Side-chain swaps in a minibinder against a glutaredoxin

The target was a glutaredoxin from Tylenchina.

Target sequence: MSTITDVAQFEEFTKKTGLNLVLFGANWSDVSEKLQNVLKELSTDLSGKFDYSYVDAEDVAEASLATNIEAVPTVVFFKDGKNVHRIDGFHPTEIRNVIITQSFSTETGGKNVEVKDLNTRLKELINKDRVTLFMKGLPAQPRCGFSRTMVQLLNDHKVKFYAFDILSDEEVRQGLKKYSDWPTYPQLYLDGELLGGLDVVKEEFENPEFLSKLPKIA

Starting binder sequence: MEEEEVPLDPELREFVERMYDIFSDYQGPVAFFLIRFKGRWYVLEIRGGRAILYRYRRGRHSHR

The predicted pose of the binder on its target:
């Protein structure tokens, strides 16, 4: 993995043909180092599909400013010299999915793709069951401590729920924040209405009358 | 840690809440992240569902 140390190197790398990823990190950060290792593994698994490079976001401040970096680590995707996507934080599955999508985009030109209206799709997902959890990961393998705690809370009270992994679908992840006017995950819905995140749900679950109204696992 | 916690005005609080969403899924017990707001770098500590903002001091931050 190459390291970009000035803005000229950054501009040279990002203007290359093909799919080129830049990891903005911090040299002292374990999370940045772990994400570097993720990119190394992905380059082996998806050999020839992308190239990648590392930038210390503070050391190469001009690159960070030009890309409007506010969070470290962040991966920015350049396709044929054009900034086409970014992923803030630690999201290995999302990075893999975007690499796959961007590697095939020129090969799929002119294909018909049925696209549902986003709000219609969000409403369908929210109403998959009476209780619906939007979380990072799945109940069997939560990807966030807050999501894990929410799943534990629901399971401890034997609440029947549908779970959706927002890390698997960026359109849903960003769209649901706008739809519900609630910026964080996990999000728990009851009968199509947002209850809230972990803190709100914990408070509601202290009320036995509220708990008695929730659908239960047999 | 000798770092002084940064008080949060409403605009900075909203930014910190967005950064919390970005980083809250990291599975470590305690984590420190570099973030940038209005041209200034900060360190965000996330521990047990709590976020604390510190001034960034180059070379002084480490994870444990």
């Amino acid at each position: 993995m190459s390291t970009i140390t000035d803005v000229a190197q950054f501009e040279e790398f990002t203007k290359k043909t093909g799919l080129n990823l830049v990891l903005f990190g911090a040299n002292w950060s374990d999370v940045s180092e772990k994400l570097q290792n993720v990119l190394k593994e992905l380059s082996t698994d998806l050999s020839g599909k992308f190239d990648y490079s590392y930038v210390d976001a503070e050391d190469v401040a001009e690159a960070s400013l030009a890309t409007n970096i506010e969070a470290v680590p962040t991966v920015v995707f350049f396709k044929d010299g054009k900034n086409v996507h970014r992923i803030d934080g630690f999201h290995p599955t999302e990075i893999r999915n975007v690499i796959i999508t961007q590697s095939f985009s020129t090969e799929t030109g002119g294909k018909n793709v049925e696209v549902k209206d986003l709000n219609t799709r969000l409403k369908e997902l929210i109403n998959k069951d009476r209780v619906t959890l939007f979380m990072k990961g799945l109940p069997a393998q939560p990807r966030c401590g807050f999501s894990r705690t929410m799943v534990q809370l629901l399971n401890d009270h034997k609440v029947k729920f549908y779970a959706f992994d927002i890390l698997s679908d960026e359109e849903v992840r960003q769209g649901l924040k706008k739809y519900s006017d609630w910026p964080t995950y996990p999000q728990l819905y009851l009968d199509g209405e947002l209850l809230g995140g972990l803190d709100v749900v914990k408070e509601e679950f202290e009320n036995p009358e509220f708990l008695s109204k929730l659908p239960k696992i047999a | 840690m000798e770092e002084e916690e940064v008080p949060l005005d409403p605009e900075l609080r909203e930014f910190v809440e967005r950064m919390y969403d970005i980083f809250s899924d990291y599975q470590g017990p305690v984590a420190f992240f570099l973030i940038r707001f209005k041209g200034r770098w900060y360190v965000l500590e996330i521990r047990g569902g709590r976020a604390i903002l510190y001034r960034y001091r180059r070379g002084r931050h480490s994870h444990r």

Every structure here, and every verdict on binding, came from a computer prediction rather than a measurement.

The first mutant was L34Y. Leu34, on the binder's second strand, lay against the target's Ala26, Trp28 and Val72, and its backbone hydrogen-bonded to that of Val72. As I read the prediction, L34Y was a loss for binding. The mutant could not be placed reliably on the target, so I could only infer that tyrosine was too large or too polar for this hydrophobic spot. The starting design remained the baseline.

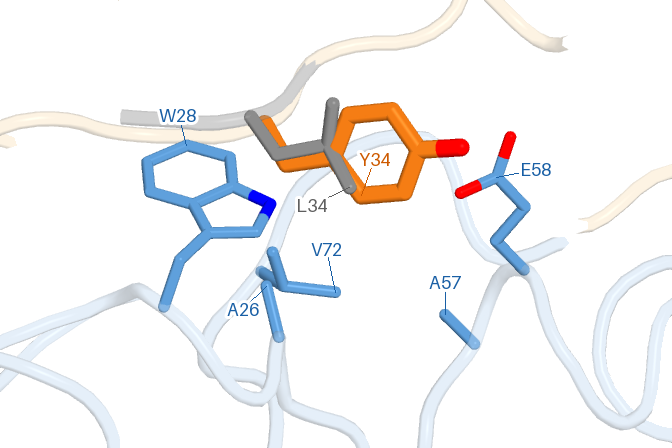
L34Y, with the old side chain in gray, the new one in orange, and target residues including Ala26, Trp28 and Val72 in blue. Throughout, dashed lines are the polar contacts of just the one model drawn; a bond that most other predictions lack is treated as absent in the text.

F15R replaced a phenylalanine on the binder's first helix that rested on the target's Glu70. With this swap, the binder's predicted hold loosened, and no dependable arrangement of the complex emerged. Arginine might have paired with the glutamate, but the ring's packing, against the target or within the binder, probably mattered more.

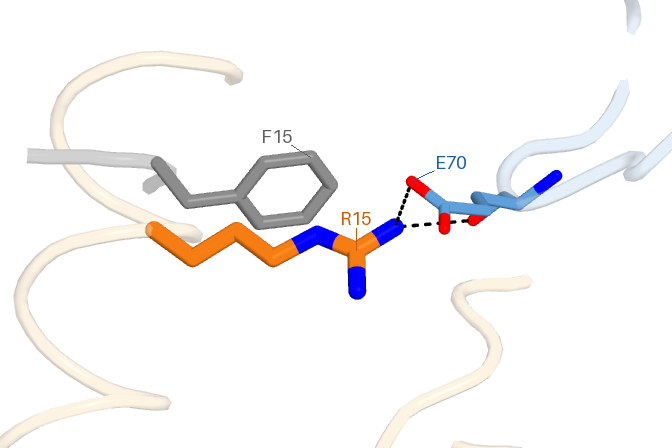
F15R beside the target's Glu70.

On the same helix, M19V changed a methionine that leaned on the target's Ala71. The mutant was predicted to be less able to bind, and its position on the target was uncertain. Valine is shorter and branches close to the backbone, so it may have both reached less far and suited the helix less well.

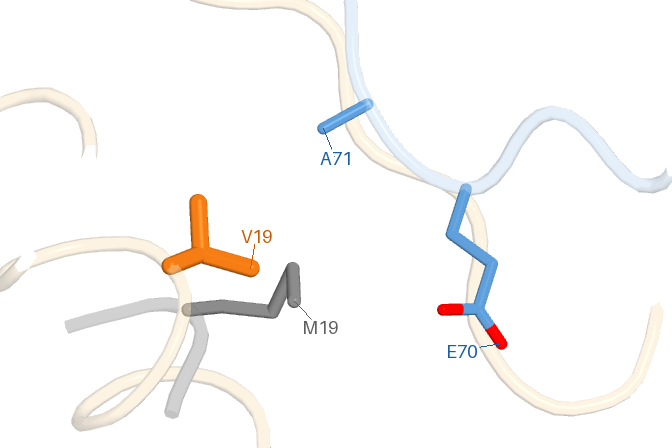
M19V with the target's Glu70 and Ala71.

Y56R lay on the binder's fourth strand, where the tyrosine touched the target's Trp28 and Glu58 and hydrogen-bonded to the latter. Predicted binding went up, and this mutant became the baseline. Arg56 lay along Glu58 and formed a salt bridge with it, while the binder's Leu34 also came against that glutamate. A charged partner for the carboxylate was apparently worth more than the aromatic contact with Trp28.

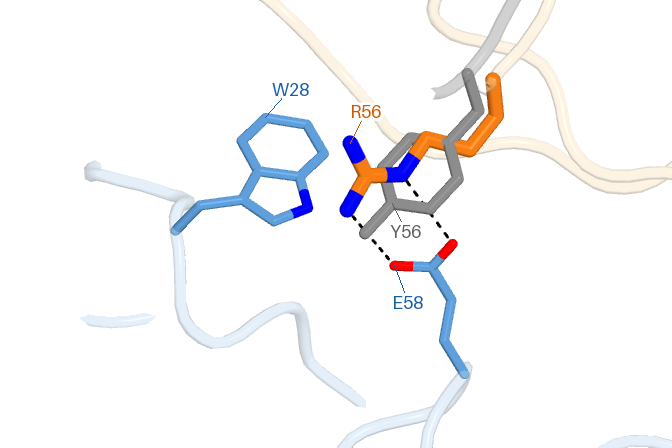
Y56R with the target's Trp28 and Glu58.

M19I returned to the binder methionine that sat against the target's Ala71. Weaker binding than the baseline's was expected of this mutant, which gave no trustworthy model of the complex. Isoleucine is about as large as methionine but shares valine's beta branch, which suggested that shape and flexibility counted here beyond hydrophobic bulk.

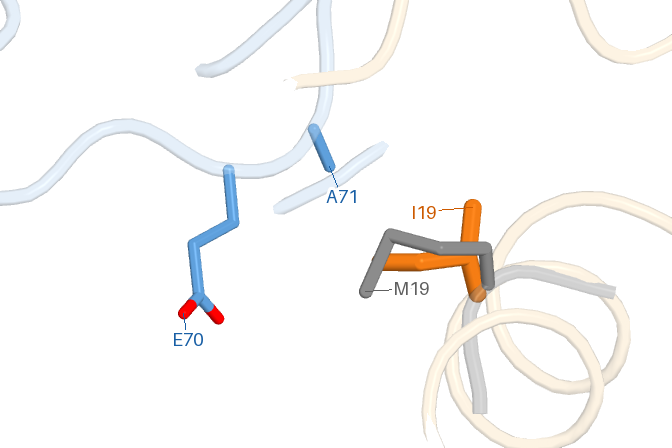
M19I laid onto the baseline's pose, near the target's Glu70 and Ala71.

F23V+R36P altered the binder's first helix and second strand together. Phe23 had covered the target's Ala71, Val72 and Gly89, while Arg36 had touched the target's Leu65 and made a backbone hydrogen bond with its Glu70. To my eye, the pair was a large loss for predicted binding. The complex was too uncertain to show new contacts. Valine could have left a cavity and proline could have disrupted the backbone pairing, but this mutant alone could not divide the blame.

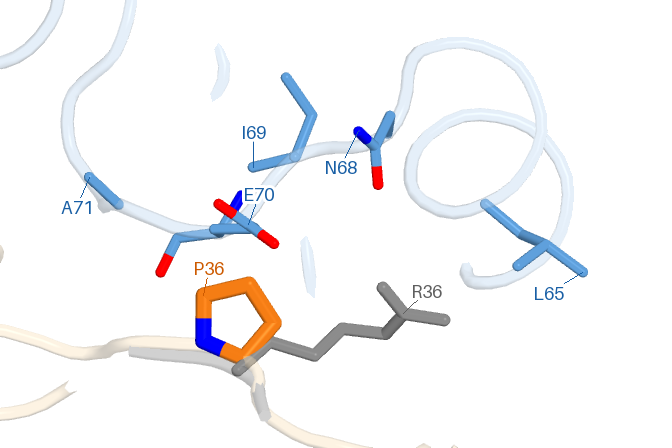
R36P laid onto the baseline's pose, with the target's Leu65, Ile69 and Glu70.

R56K exchanged the binder arginine that lay against the target's Glu58 and formed a salt bridge with it. The modelled hold on the target was essentially unchanged, and the baseline kept arginine. Lysine preserved both the packing and the bridge, so the positive charge seemed more important than the group that carried it.

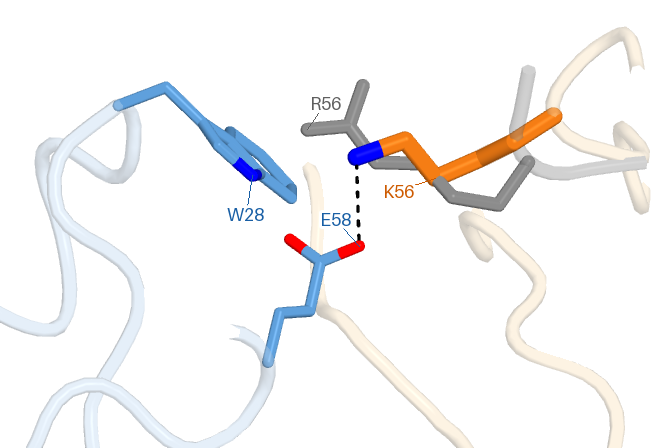
R56K with the target's Trp28 and Glu58.

Y20F removed the hydroxyl from a tyrosine on the binder's first helix that met the target's Phe146. The prediction left the binder about as able to bind as before, and the swap was not kept. Phe20 still met Phe146, implying that the ring sufficed. Elsewhere, the salt bridge from the binder's Arg18 to the target's Glu70 disappeared at no evident cost.

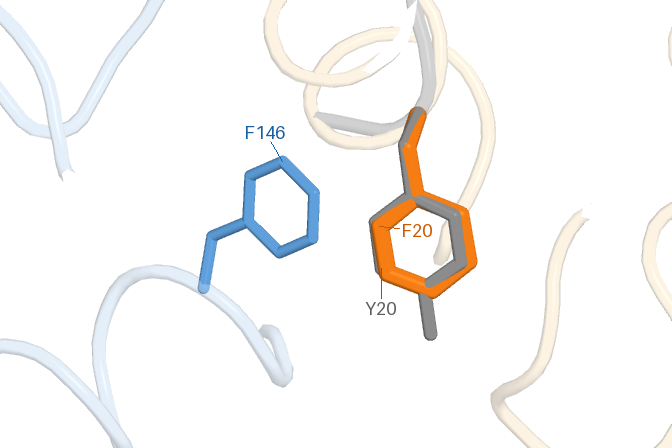
Y20F beside the target's Phe146, with the old binder laid onto the new pose.

R36P was then made alone, at the binder position that touched the target's Leu65 and paired backbone to backbone with its Glu70. Computed binding went down sharply, with no reliable placement of the binder. Proline was therefore enough for a large loss without F23V. It lacks an amide hydrogen and restricts the backbone, and so probably spoiled the strand's pairing with the target loop.

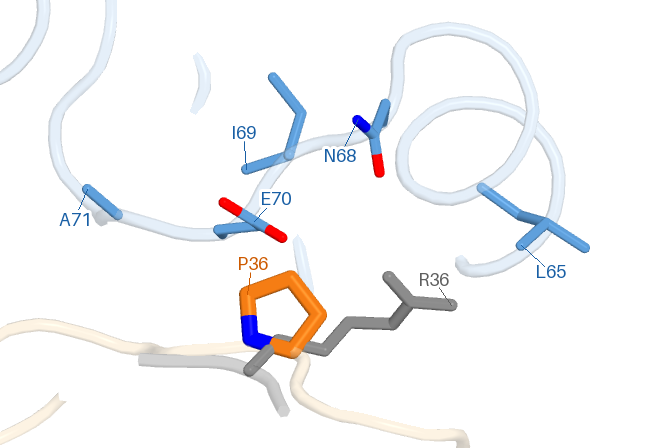
R36P laid onto the baseline's pose, alongside the target's Leu65 and Asn68 through Ala71.

R18A trimmed the arginine on the binder's first helix that formed a salt bridge with the target's Glu70. This mutant was expected to bind on par with the baseline, which stayed as it was. The binder shifted, leaving Ala18 just grazing the target's Thr184. Its Arg13 gained a salt bridge to the target's Asp199, and its Phe15 reached the target's Pro183. Either the old bridge contributed little, as Y20F had hinted, or the new contacts made up for it.

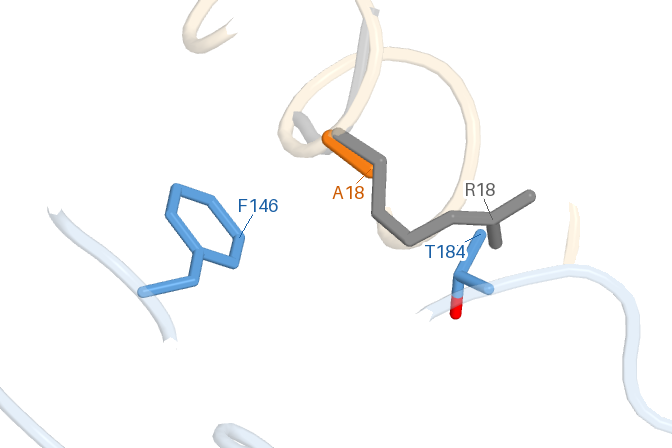
R18A with the target's Phe146 and Thr184, the old binder laid onto the new pose.

W41K replaced a tryptophan on the binder's third strand that spread across the target's Ala57, Glu58 and Ser64. I read the computed result as a heavy loss for binding. No convincing complex formed in the model, and the likely reason was that a slender, charged chain could not stand in for the broad face of the indole.

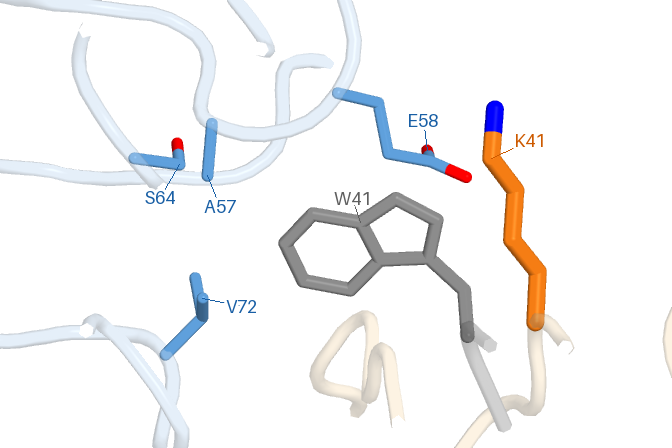
W41K laid onto the baseline's pose, among the target's Ala57, Glu58, Ser64 and Val72.

D21Y+Y26E changed the binder's first helix and the loop after it. Asp21 had formed salt bridges with the target's Lys136, Arg173 and Lys177, plus a backbone hydrogen bond to Lys136. Tyr26 had rested on the target's Val31 and Phe90 and hydrogen-bonded to its Lys34. With both swaps, the predicted hold loosened greatly, and the binder's position was left in doubt. One swap took an acid from a basic cluster and the other put a charge against hydrophobic residues, so either could have been responsible.

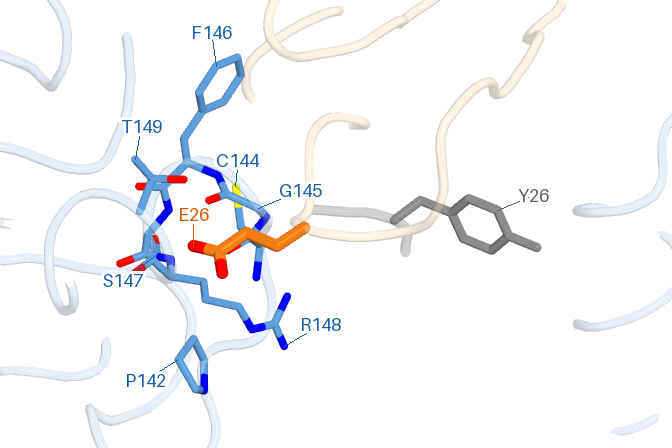
Y26E laid onto the baseline's pose, with target residues including Cys144, Gly145 and Phe146.

I35V shortened a residue on the binder's second strand that only brushed the target's Glu70. The swap was predicted to leave the binder better able to bind, and it joined Y56R in the baseline. Val35 made equally little contact, but the neighboring Arg36 gained a hydrogen bond to the backbone of the target's Ile69. Perhaps the smaller side chain let the strand settle more favorably along that loop.

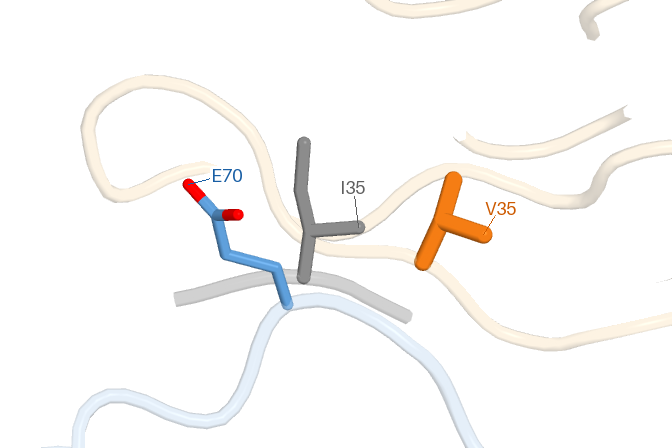
I35V beside the target's Glu70.

L12R+G28E involved a helix position and a loop position of the binder, neither in steady contact with the target. Binding went up in the prediction, and both swaps entered the baseline. Arg12 found no lasting partner, whereas Glu28 formed a salt bridge with the target's Lys34. The binder's Phe15 also came off the target's Glu70. The new bridge was a plausible explanation, but neither swap was tested alone.

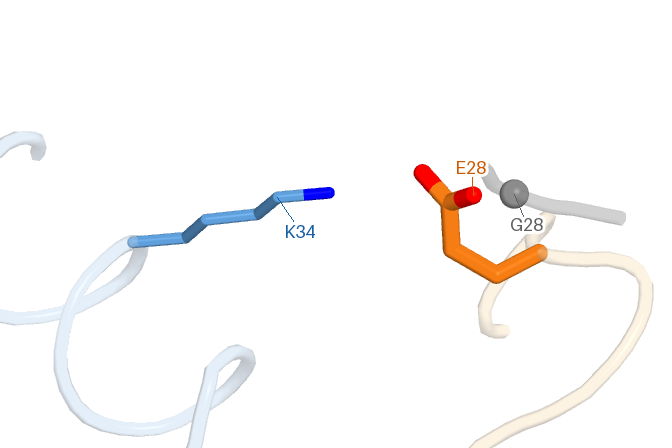
G28E with the target's Lys34.

E3L replaced a glutamate on the binder's first strand that had no consistent contact with the target. Stronger binding than the baseline's was predicted, and the swap was carried forward. Leu3 also stayed off the interface, but the binder shifted. Its Tyr20 regained contact with the target's Phe146, while its Tyr26 stopped packing against the target's Lys34, as did its Arg56 against the target's Trp28 and Glu58. These changes did not clearly explain the gain.

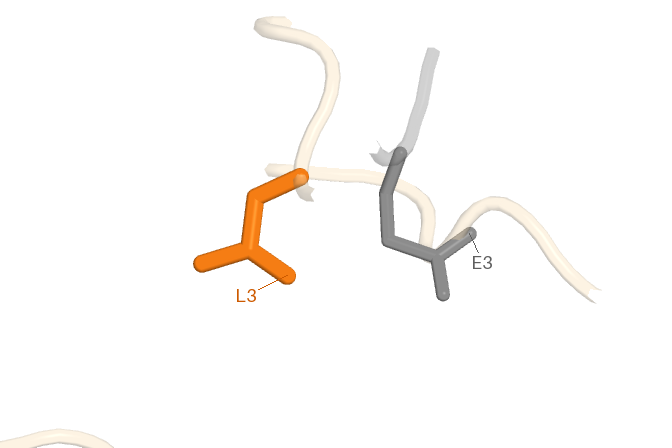
E3L, with no target residue near enough to be drawn.

Y26E+W41Y changed two binder aromatics. Tyr26 had touched the target's Val31 and Phe90 and hydrogen-bonded to its Lys34, and Trp41 had covered the target's Ala57, Glu58, Ser64 and Val72. As I saw it, this was a large predicted loss. In a shifted pose, Glu26 merely skimmed the target's Arg143, Cys144 and Phe146, and Tyr41 retained only Glu58. The binder's Val35 and Arg36 came against the target's Ala71 and Glu70, respectively, but its Met19 and Ile22 left Ala71 and its Tyr20 left Phe146. Reduced aromatic packing may have unseated the helix, though each swap's share was unknown.

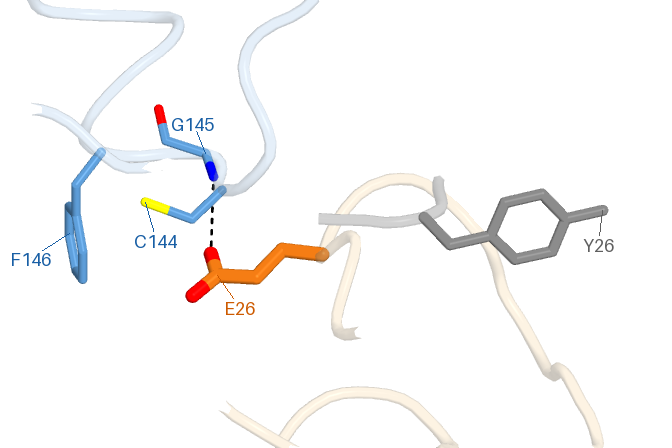
Y26E with the target's Cys144, Gly145 and Phe146, the old binder laid onto the new pose.

W41K was tried again on this newer baseline, where the binder's tryptophan lay over the target's Ala57, Glu58, Ser64 and Val72. The modelled hold again loosened greatly. Lys41 touched only Glu58, forming a salt bridge with it, and at the target's Ala71 the binder's Val35 moved in while Met19 and Ile22 fell away. A charge pair with Glu58, useful from position 56, apparently could not repay the loss of the indole.

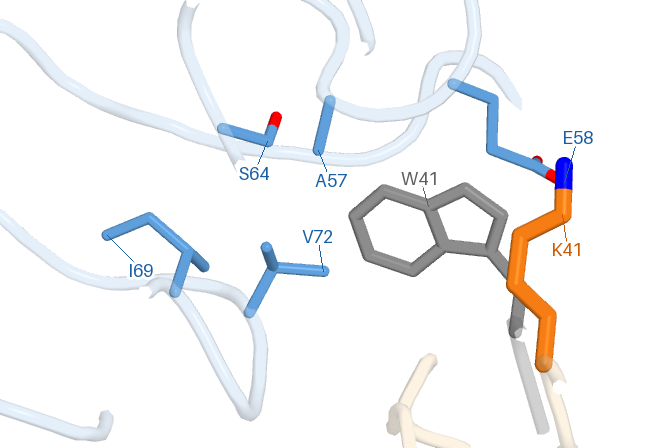
W41K among the target's Ala57, Glu58, Ser64, Ile69 and Val72.

The best design overall carried E3L+L12R+G28E+I35V+Y56R. It was predicted to bind far better than the start, and its interface was modelled with confidence.

Final binder sequence: MELEEVPLDPERREFVERMYDIFSDYQEPVAFFLVRFKGRWYVLEIRGGRAILYRRRRGRHSHR

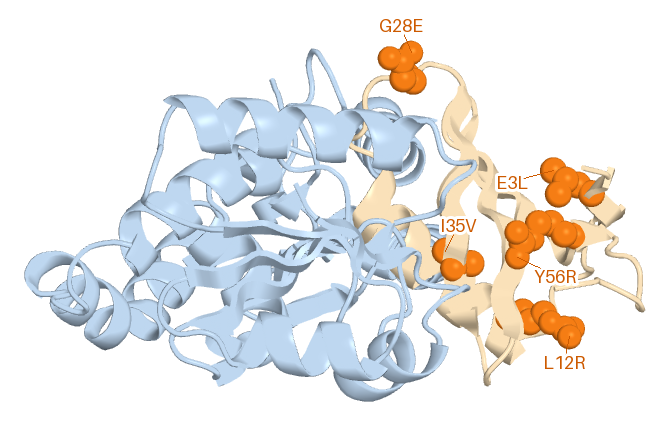
The whole final complex, with the target in pale blue, the binder in pale orange and the side chains that differ from the start as orange spheres.

The predictions favored a binder with a closely fitted hydrophobic center: leucine rather than tyrosine at 34 against the target's Ala26, Trp28 and Val72, a broad tryptophan at 41 over its Ala57, Glu58 and Ser64, and an unbranched methionine at 19 on its Ala71. They also favored a second strand free to make backbone hydrogen bonds from positions 34 and 36 to the target's Val72 and Glu70. The binder's aromatic Phe23 and Tyr26, and its Asp21 facing the target's lysines, looked worth keeping, although they were changed only in double mutants.

Around that center, the predictions favored arginine or lysine at binder position 56 for the target's Glu58. They also preferred Val35, Leu3 and the combination of Arg12 with Glu28, of which only Glu28 made a clear contact, with the target's Lys34. Binder position 20 accepted either tyrosine or phenylalanine, and position 18 tolerated alanine. The swaps to avoid, by these predictions, were above all proline at 36 and lysine at 41, followed by beta-branched residues at 19, tyrosine at 34 and arginine at 15.